The target is the ribonuclease VapC from Pseudomonadota: MTPGYFLDTNILIYATSLAADHAGRRALAREWIARTDWGLSTQVLMEFYANARQPRHGLPTDAPRRLVEQFANYRPVQPMDRELVLEALSLRERHQLSHWDATILCAARRLGAHTVISEDLNHGQRYDGVAVFNPFLGQTEP

The starting design is a 64-residue minibinder: NKAAILARMLRNNLLFVVVQVYIEGYEKDIKEAGEDATKKQYRALADLRETRQEIIEKFERRLQ

A model of the two together, with the target as the first chain:
């Protein structure tokens, strides 16, 4: 089944962090991960792992690794490969994006998602048919 | 059978799986720490077990 949504790394971090000062964002992000219509990429998994290990998240010692395994087993994962890198560099040039943002959008498009859920990309923008939605702005999802 | 349906619903819910990962991880950390296990670790485990129960009860209500 093709996922309609692609979740950026910060959504996964908000959903899983036990840091007290993220309680409101955690609740919204947890609603997103509980859905079954989203995917992610190998890049998002590795960024998640690196961030989730930080002590402020209060996770048990082995949890970051096990969470990566669960996300990868439960949701479609778009692999990062040579062709995706080249596509991202082309998208970056056309839209004045950072190369990291272009990579996220290209991975979402490859997965077949119509919308990237992210705090960090420009909410409401569309790049080569992929929309960006920030769930923390209190607006209705597309 | 409602119990079997409930178990499948929970295993297919990623939030429930995340809570299970945390419970198992804290259980392992506490066991490995032995006498050095902290009150904070025990409290975190208790809170997570309560959260797990709340999720289970939410899904049980959906089956009624």
């Amino acid at each position: 089944m093709t996922p309609g949504y692609f979740l950026d790394t910060n959504i996964l971090i908000y959903a899983t962090s036990l840091a007290a000062d993220h309680a409101g964002r955690r609740a919204l992000a947890r609603e997103w991960i509980a859905r079954t219509d989203w995917g992610l990429s190998t890049q998002v998994l590795m960024e998640f792992y690196a961030n989730a290990r930080q002590p402020r998240h209060g996770l048990p010692t082995d949890a970051p690794r096990r969470l990566v395994e669960q996300f990868a087993n439960y949701r479609p994962v778009q692999p990062m490969d040579r062709e995706l890198v080249l596509e991202a560099l082309s998208l970056r040039e056309r839209h004045q994006l950072s190369h990291w943002d272009a990579t996220i959008l290209c991975a979402a498009r490859r997965l077949g998602a119509h919308t990237v859920i992210s705090e960090d990309l420009n909410h409401g923008q569309r790049y080569d048919g992929v929309a960006v939605f920030n769930p923390f702005l209190g607006q209705t999802e597309p | 059978n409602k119990a079997a349906i409930l178990a499948r619903m929970l295993r297919n819910n990623l939030l429930f799986v995340v809570v299970q990962v945390y419970i198992e991880g804290y259980e392992k950390d506490i066991k490995e720490a032995g006498e050095d296990a902290t009150k904070k670790q025990y409290r975190a485990l208790a809170d997570l077990r309560e959260t797990r129960q709340e999720i289970i009860e939410k899904f049980e209500r959906r089956l009624q």

The site on VapC includes a nonpolar patch around Ile33, Trp38, Leu67, Phe71 and Tyr74, the charged side chains of Arg30 and Arg66, and a loop from Gly58 to Thr61. The binder, which receives every replacement, lays its second helix across this surface. All structures and binding effects here are computed, so experiments might tell a different story.

What happens when the starting design takes V17L+E24G? The mutant underperforms in silico. Leu17 meets the target's Gln70 and Tyr74 just as valine does, but Gly24 gives up a salt bridge to the target's Arg66. Glycine also tends to destabilize helices, though the pair leaves the blame unassigned.

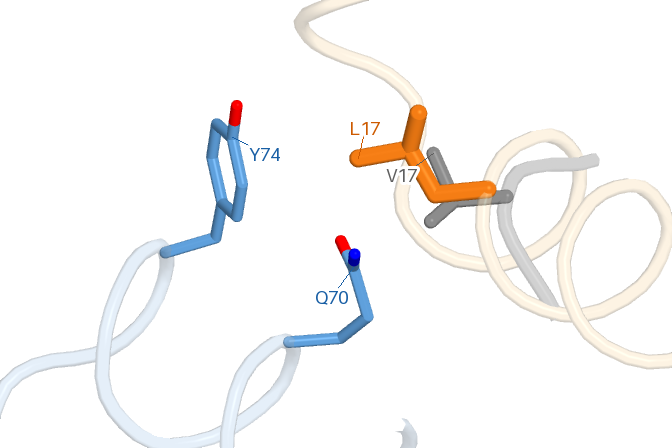
V17L beside the target's Gln70 and Tyr74, with the old side chain gray, the new one orange and target residues blue. Only one of the repeated predictions is pictured each time, with dashes for its possible hydrogen bonds; some don't hold up in repeat predictions, and the text doesn't count them.

How does D29S fare, farther along the second helix? It is predicted to weaken binding. Asp29 hydrogen-bonds to the target's Thr61, including its backbone, whereas the serine mutant cannot be placed reliably. Serine may be too short to hold that loop.

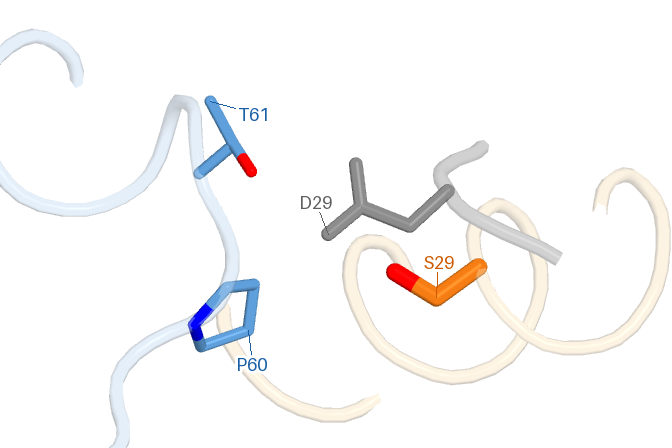
D29S with the target's Pro60 and Thr61.

Does T51D, in the third helix, make a difference? It comes out ahead in the prediction and becomes the running best. Neither threonine nor aspartate keeps steady contact with VapC at this stage, so the contacts leave the gain unexplained.

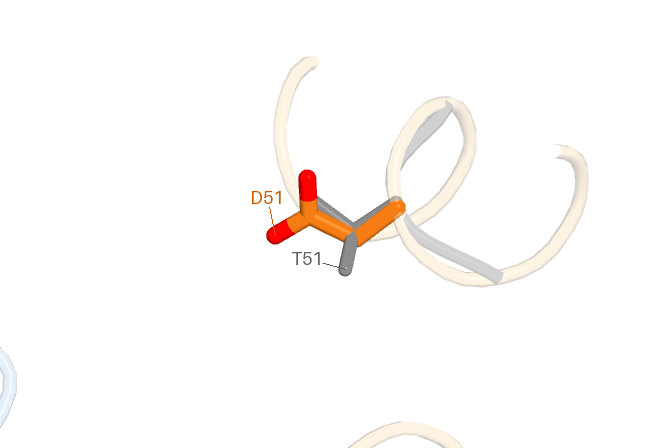
T51D, with no target residue near enough to draw.

What about K39E, a charge reversal in the same helix? The predicted effect is neutral, and Lys39 stays. Neither side chain engages the target consistently.

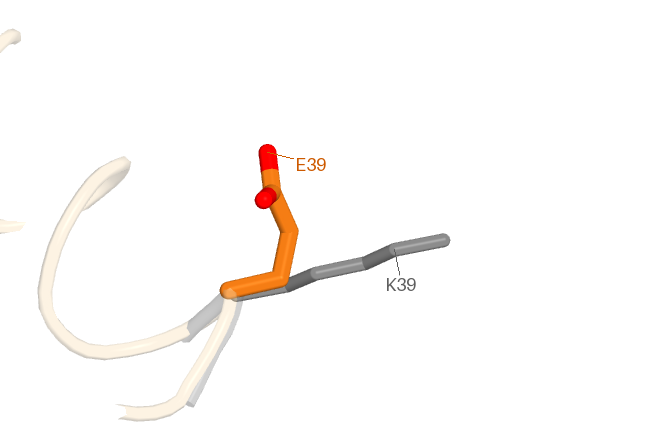
K39E, with no target residue within drawing range.

What does L15E do to the second helix's hold? It is predicted to be tolerated, but is not kept. Leu15 rests against the target's Arg30, Ile33 and Ala34, while glutamate only grazes Arg30 and Ala34. That packing appears to be dispensable.

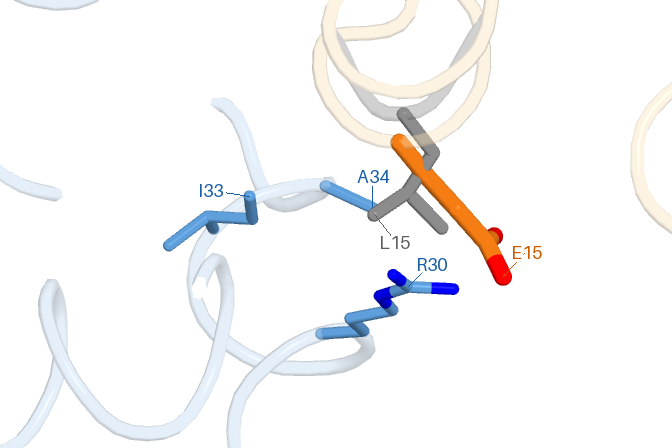
L15E near the target's Arg30, Ile33 and Ala34.

How does the interface respond to V21W? The mutant falls far behind in the prediction. Val21 sits against the target's Ala63 and Arg66, and tryptophan meets Arg66 and Gln70. Elsewhere, the binder's Leu14 trades the target's Trp38 and Phe71 for Ile33 and Gln70, and the binder's Arg11 loses its backbone hydrogen bond to the target's Tyr74. The large ring probably pushes the helix out of position.

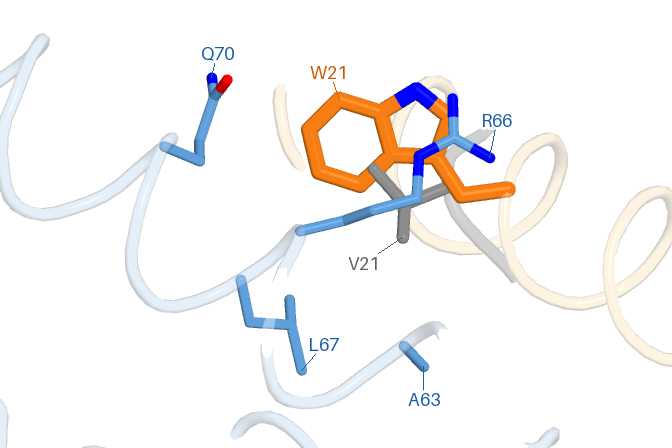
V21W among the target's Ala63, Arg66, Leu67 and Gln70.

And R11L, in the first helix? The prediction is essentially unchanged, so Arg11 remains. Leucine makes the same backbone hydrogen bond to the target's Tyr74, which suggests that the arginine side chain is not needed for it.

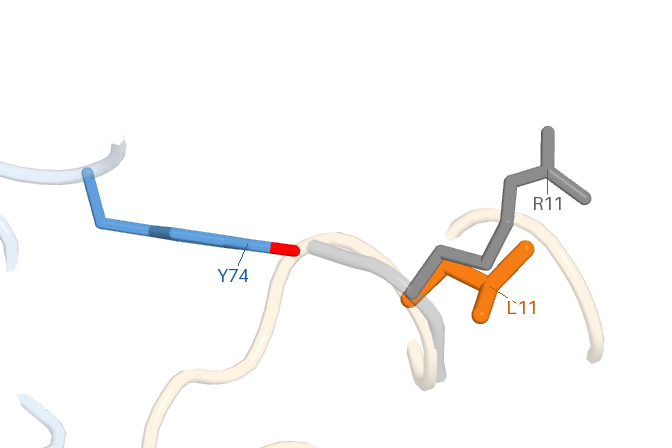
R11L next to the target's Tyr74.

What comes of A44R+R62Q, both in the third helix? The pair is predicted to strengthen binding and joins T51D in the running best. Ala44 has no lasting contact, but the longer Arg44 donates a hydrogen bond to the backbone of the target's Gly58. Binder position 62 stays unengaged, making the new bond a plausible cause, although neither replacement is tested alone.

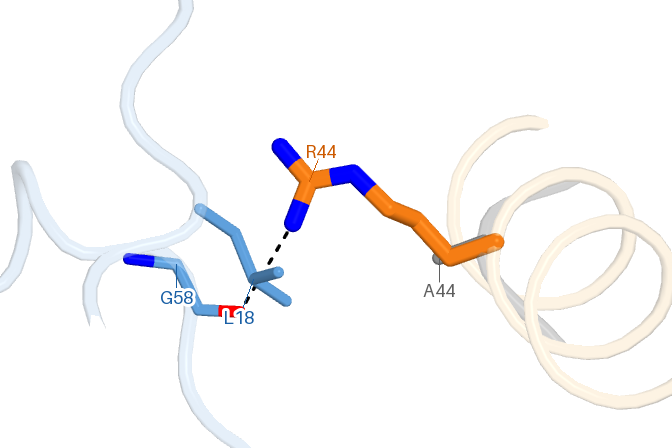
A44R with the target's Leu18 and Gly58.

Where does N12E+L14Q, around the turn between the first two helices, leave the design? It is predicted to be very damaging. Glu12 loses asparagine's faint contact with the target's Tyr74. Gln14 hydrogen-bonds to the target's Gln70 in place of leucine's packing against Trp38, Phe71 and Tyr74, and the binder's Arg11 and Val17 both let go of that tyrosine.

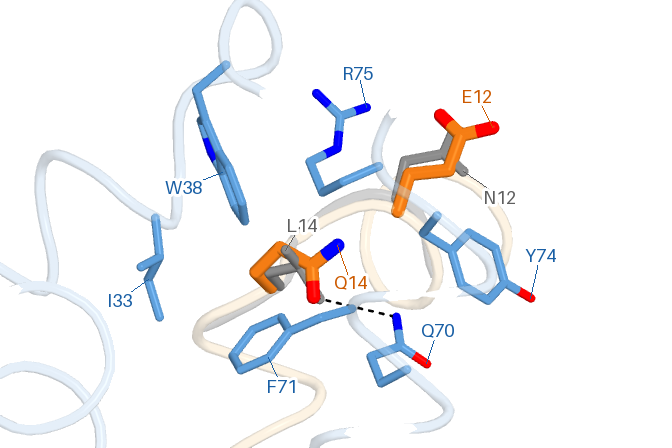
N12E+L14Q with the target's Ile33, Trp38, Gln70, Phe71, Tyr74 and Arg75.

What does L14Q do alone? Its predicted effect is negative, though less so than the pair's. Glutamine leaves the target's aromatic cluster for Ile33, and the binder's Arg11 and Val17 again lose the target's Tyr74. A polar amide seems a poor substitute for leucine among these rings.

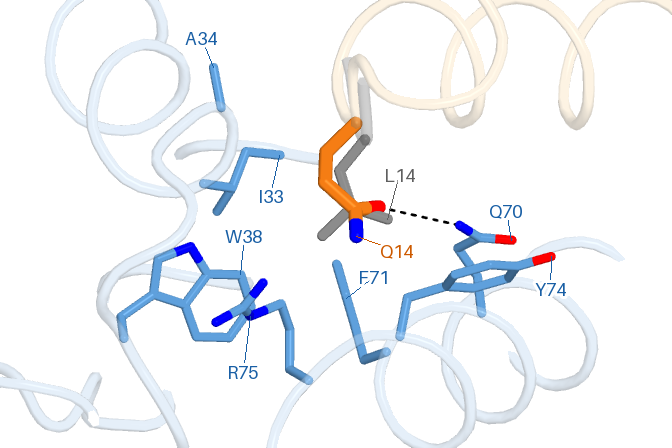
L14Q with target residues including Ile33, Trp38, Phe71 and Tyr74.

How about an aromatic ring one turn along, with V17Y? This mutant comes out behind in the prediction. Val17 touches the target's Gln70 and Tyr74, but tyrosine keeps only Gln70. The binder's Leu14 gains contact with that glutamine while its Arg11 loses the backbone bond, suggesting that the added bulk shifts this end of the interface.

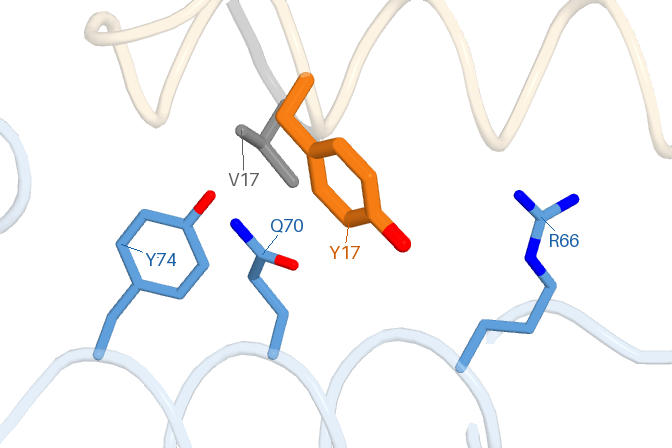
V17Y beside the target's Arg66, Gln70 and Tyr74.

What follows from G25Y, also in the second helix? It is predicted to weaken binding sharply. Gly25 just brushes the target's Pro60 and Arg66, and the tyrosine mutant has no dependable bound arrangement. There may be no room for a ring where the helix passes the target's loop.

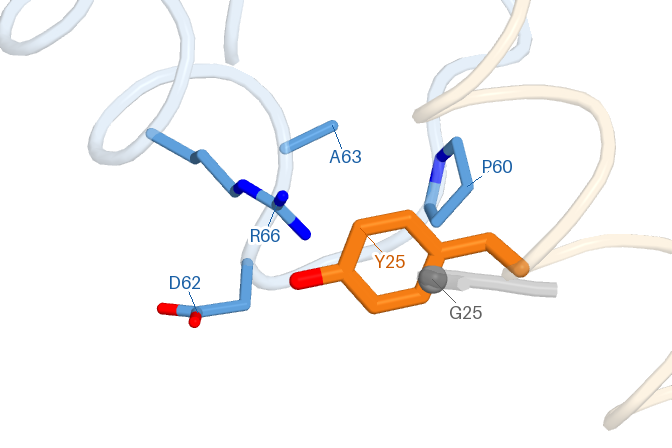
G25Y with the target's Pro60, Asp62, Ala63 and Arg66.

How does Y26T+D29S compare with the running best? It underperforms badly in silico. Tyr26 hydrogen-bonds to the backbone of the target's Gly58, Asp29 bonds to the target's Thr61, and both lean on the intervening Pro60. The mutant's placement is uncertain, but its shorter side chains presumably loosen this grip on the loop.

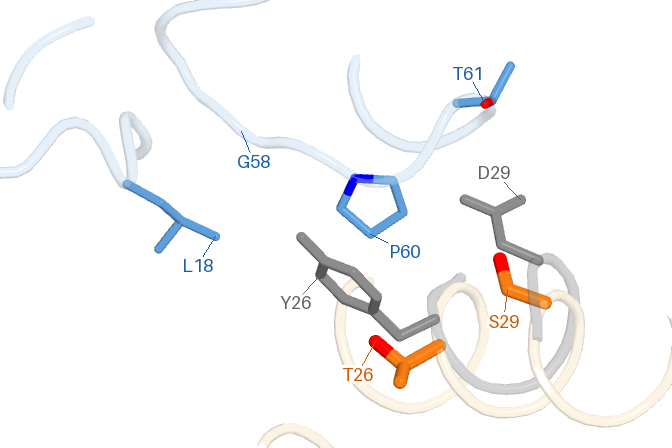
Y26T+D29S with the target's Leu18, Gly58, Pro60 and Thr61.

What is the effect of Y22T, in the middle of the second helix? It is predicted to strengthen binding greatly and enters the running best. Tyr22 hydrogen-bonds to the backbone of the target's Thr16 and touches Thr16, Leu18, Leu59, Pro60, Ala63 and Leu67, of which threonine keeps only Pro60. The binder's Val21 also loses the target's Ala63. However, the binder's Val18 now reaches the target's Ile33 and Phe71, and its Leu14 reaches the target's Gln70. The smaller residue may let the helix settle into the nonpolar patch, so a side chain rich in contacts need not be the best fit.

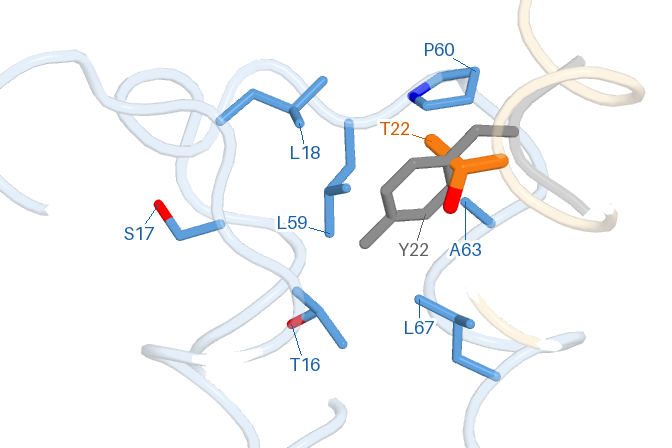
Y22T with target residues including Thr16, Leu18, Pro60 and Leu67.

Does E24Q+R44H shift the balance? The pair comes out level in the prediction and is set aside. Gln24 turns the salt bridge with the target's Arg66 into a hydrogen bond, and His44 lies against the target's Leu18, as Arg44 now does. The binder's Asp29 adds packing with the target's Thr61, to no evident benefit.

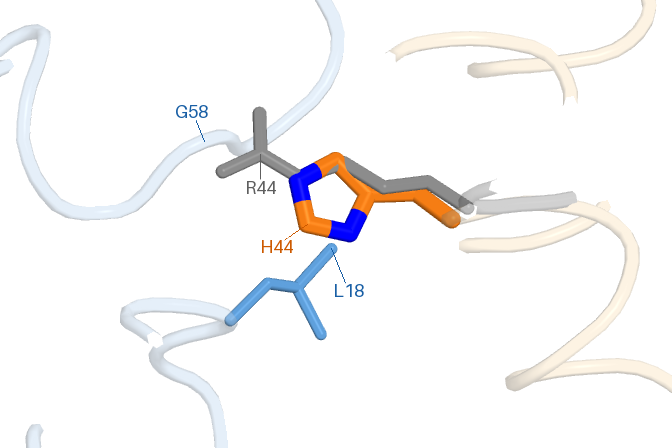
R44H near the target's Leu18 and Gly58.

What if binder position 24 turns nonpolar, with E24I? Predicted binding hardly moves, and Glu24 is retained. Isoleucine has no stable target contact, so the salt bridge to the target's Arg66 seems to contribute little in this design.

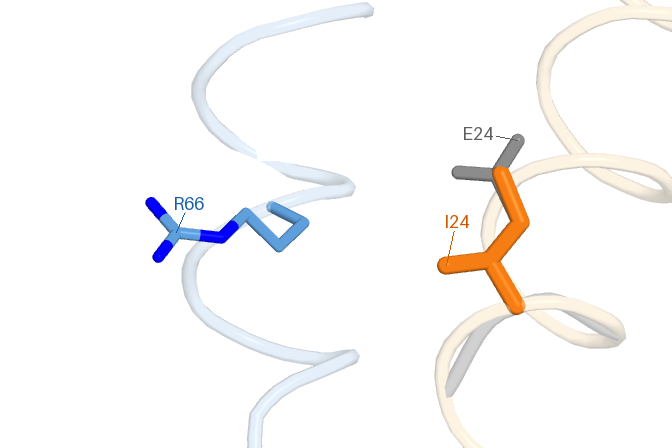
E24I beside the target's Arg66.

How does L14Y+L48V turn out? The predicted effect is strongly negative. Val48, in the third helix, preserves leucine's contact with the target's Leu18. Tyr14 still meets the target's Trp38, Tyr74 and Arg75 and hydrogen-bonds to the backbone of Gln70 and Tyr74, but loses Phe71. The binder's Arg11 and Val17 also part from the target's Tyr74. Tyrosine may be too large here, though its effect is not isolated.

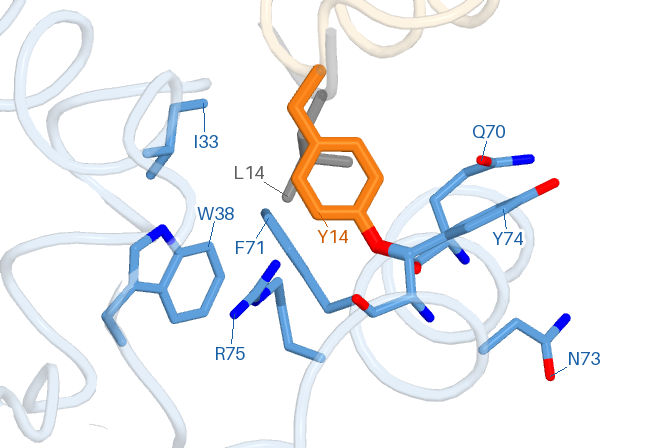
L14Y among target residues including Trp38, Gln70, Phe71, Tyr74 and Arg75.

What about N13D+V19L, in the connecting loop and second helix? The mutant is predicted to be tolerated, without displacing the running best. Before and after, these positions only skim the target's Ala34 and Arg30, respectively. The binder's Leu15 gains the target's Ile33, while its Leu14 loses the target's Arg75.

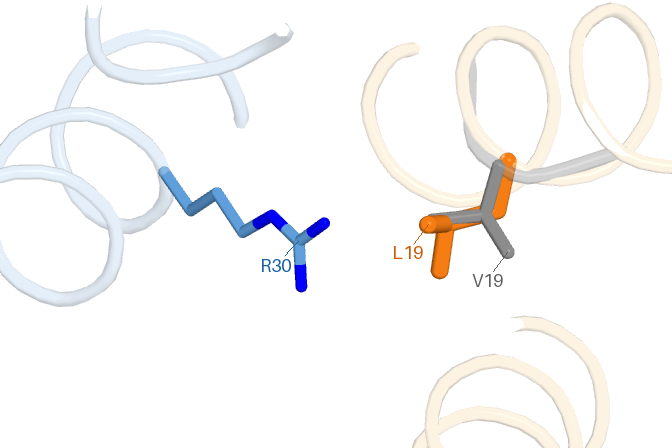
V19L next to the target's Arg30.

And what does L14S+R44P bring? It comes out far behind in the prediction. Serine trades leucine's close packing for glancing contact with the target's Ile33, Trp38 and Arg75, and proline scarcely reaches the target's Leu18. The binder's Leu15 and Val18 gain contacts, but its Arg11 and Val17 lose the target's Tyr74, and its Val21 loses the target's Gln70. An underfilled aromatic patch and a proline-strained third helix could both contribute.

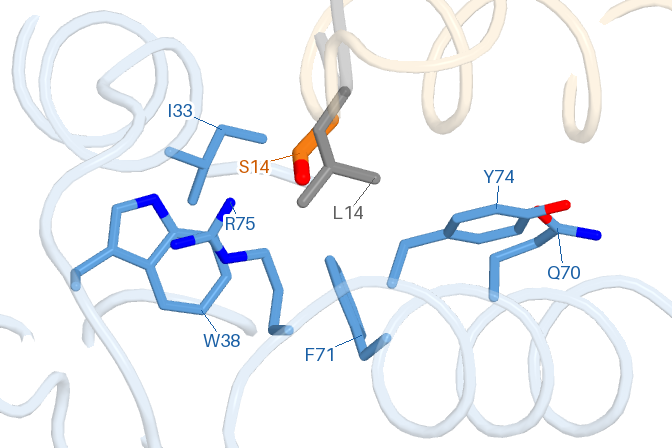
L14S with target residues including Ile33, Trp38, Tyr74 and Arg75.

The best design overall carries Y22T+A44R+T51D+R62Q and far outperforms the start in silico, with a confidently predicted interface: NKAAILARMLRNNLLFVVVQVTIEGYEKDIKEAGEDATKKQYRRLADLREDRQEIIEKFERQLQ

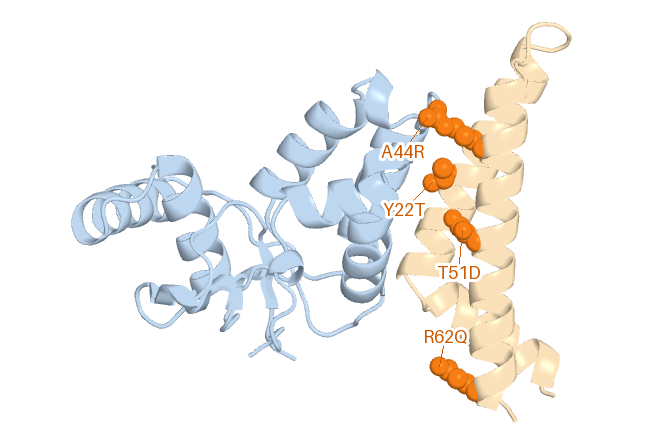
The final complex, with VapC pale blue, the binder pale orange and side chains that differ from the start as orange spheres.

What, then, does VapC want from a binder? The predictions favor a helix with modestly sized nonpolar side chains: Leu14 against the target's Trp38, Phe71 and Tyr74, supported by the binder's Val17, Val18 and Val21 and a backbone hydrogen bond from position 11. They favor threonine over tyrosine at binder position 22 and glycine over tyrosine at 25, with Tyr26 and Asp29 supplying hydrogen bonds to the target's loop.

Around this core, the binder's Arg44 and Leu48 cover the target's Leu18, and its Glu24, Lys28 and Asp51 end up in salt bridges with the target's Arg66, Asp62 and Arg30, respectively. Binder positions 11, 15, 24 and 39 each accept a quite different side chain. The predictions argue against polar residues at binder position 14, bulky rings at 17, 21, 22 and 25, and shortening Asp29 to serine.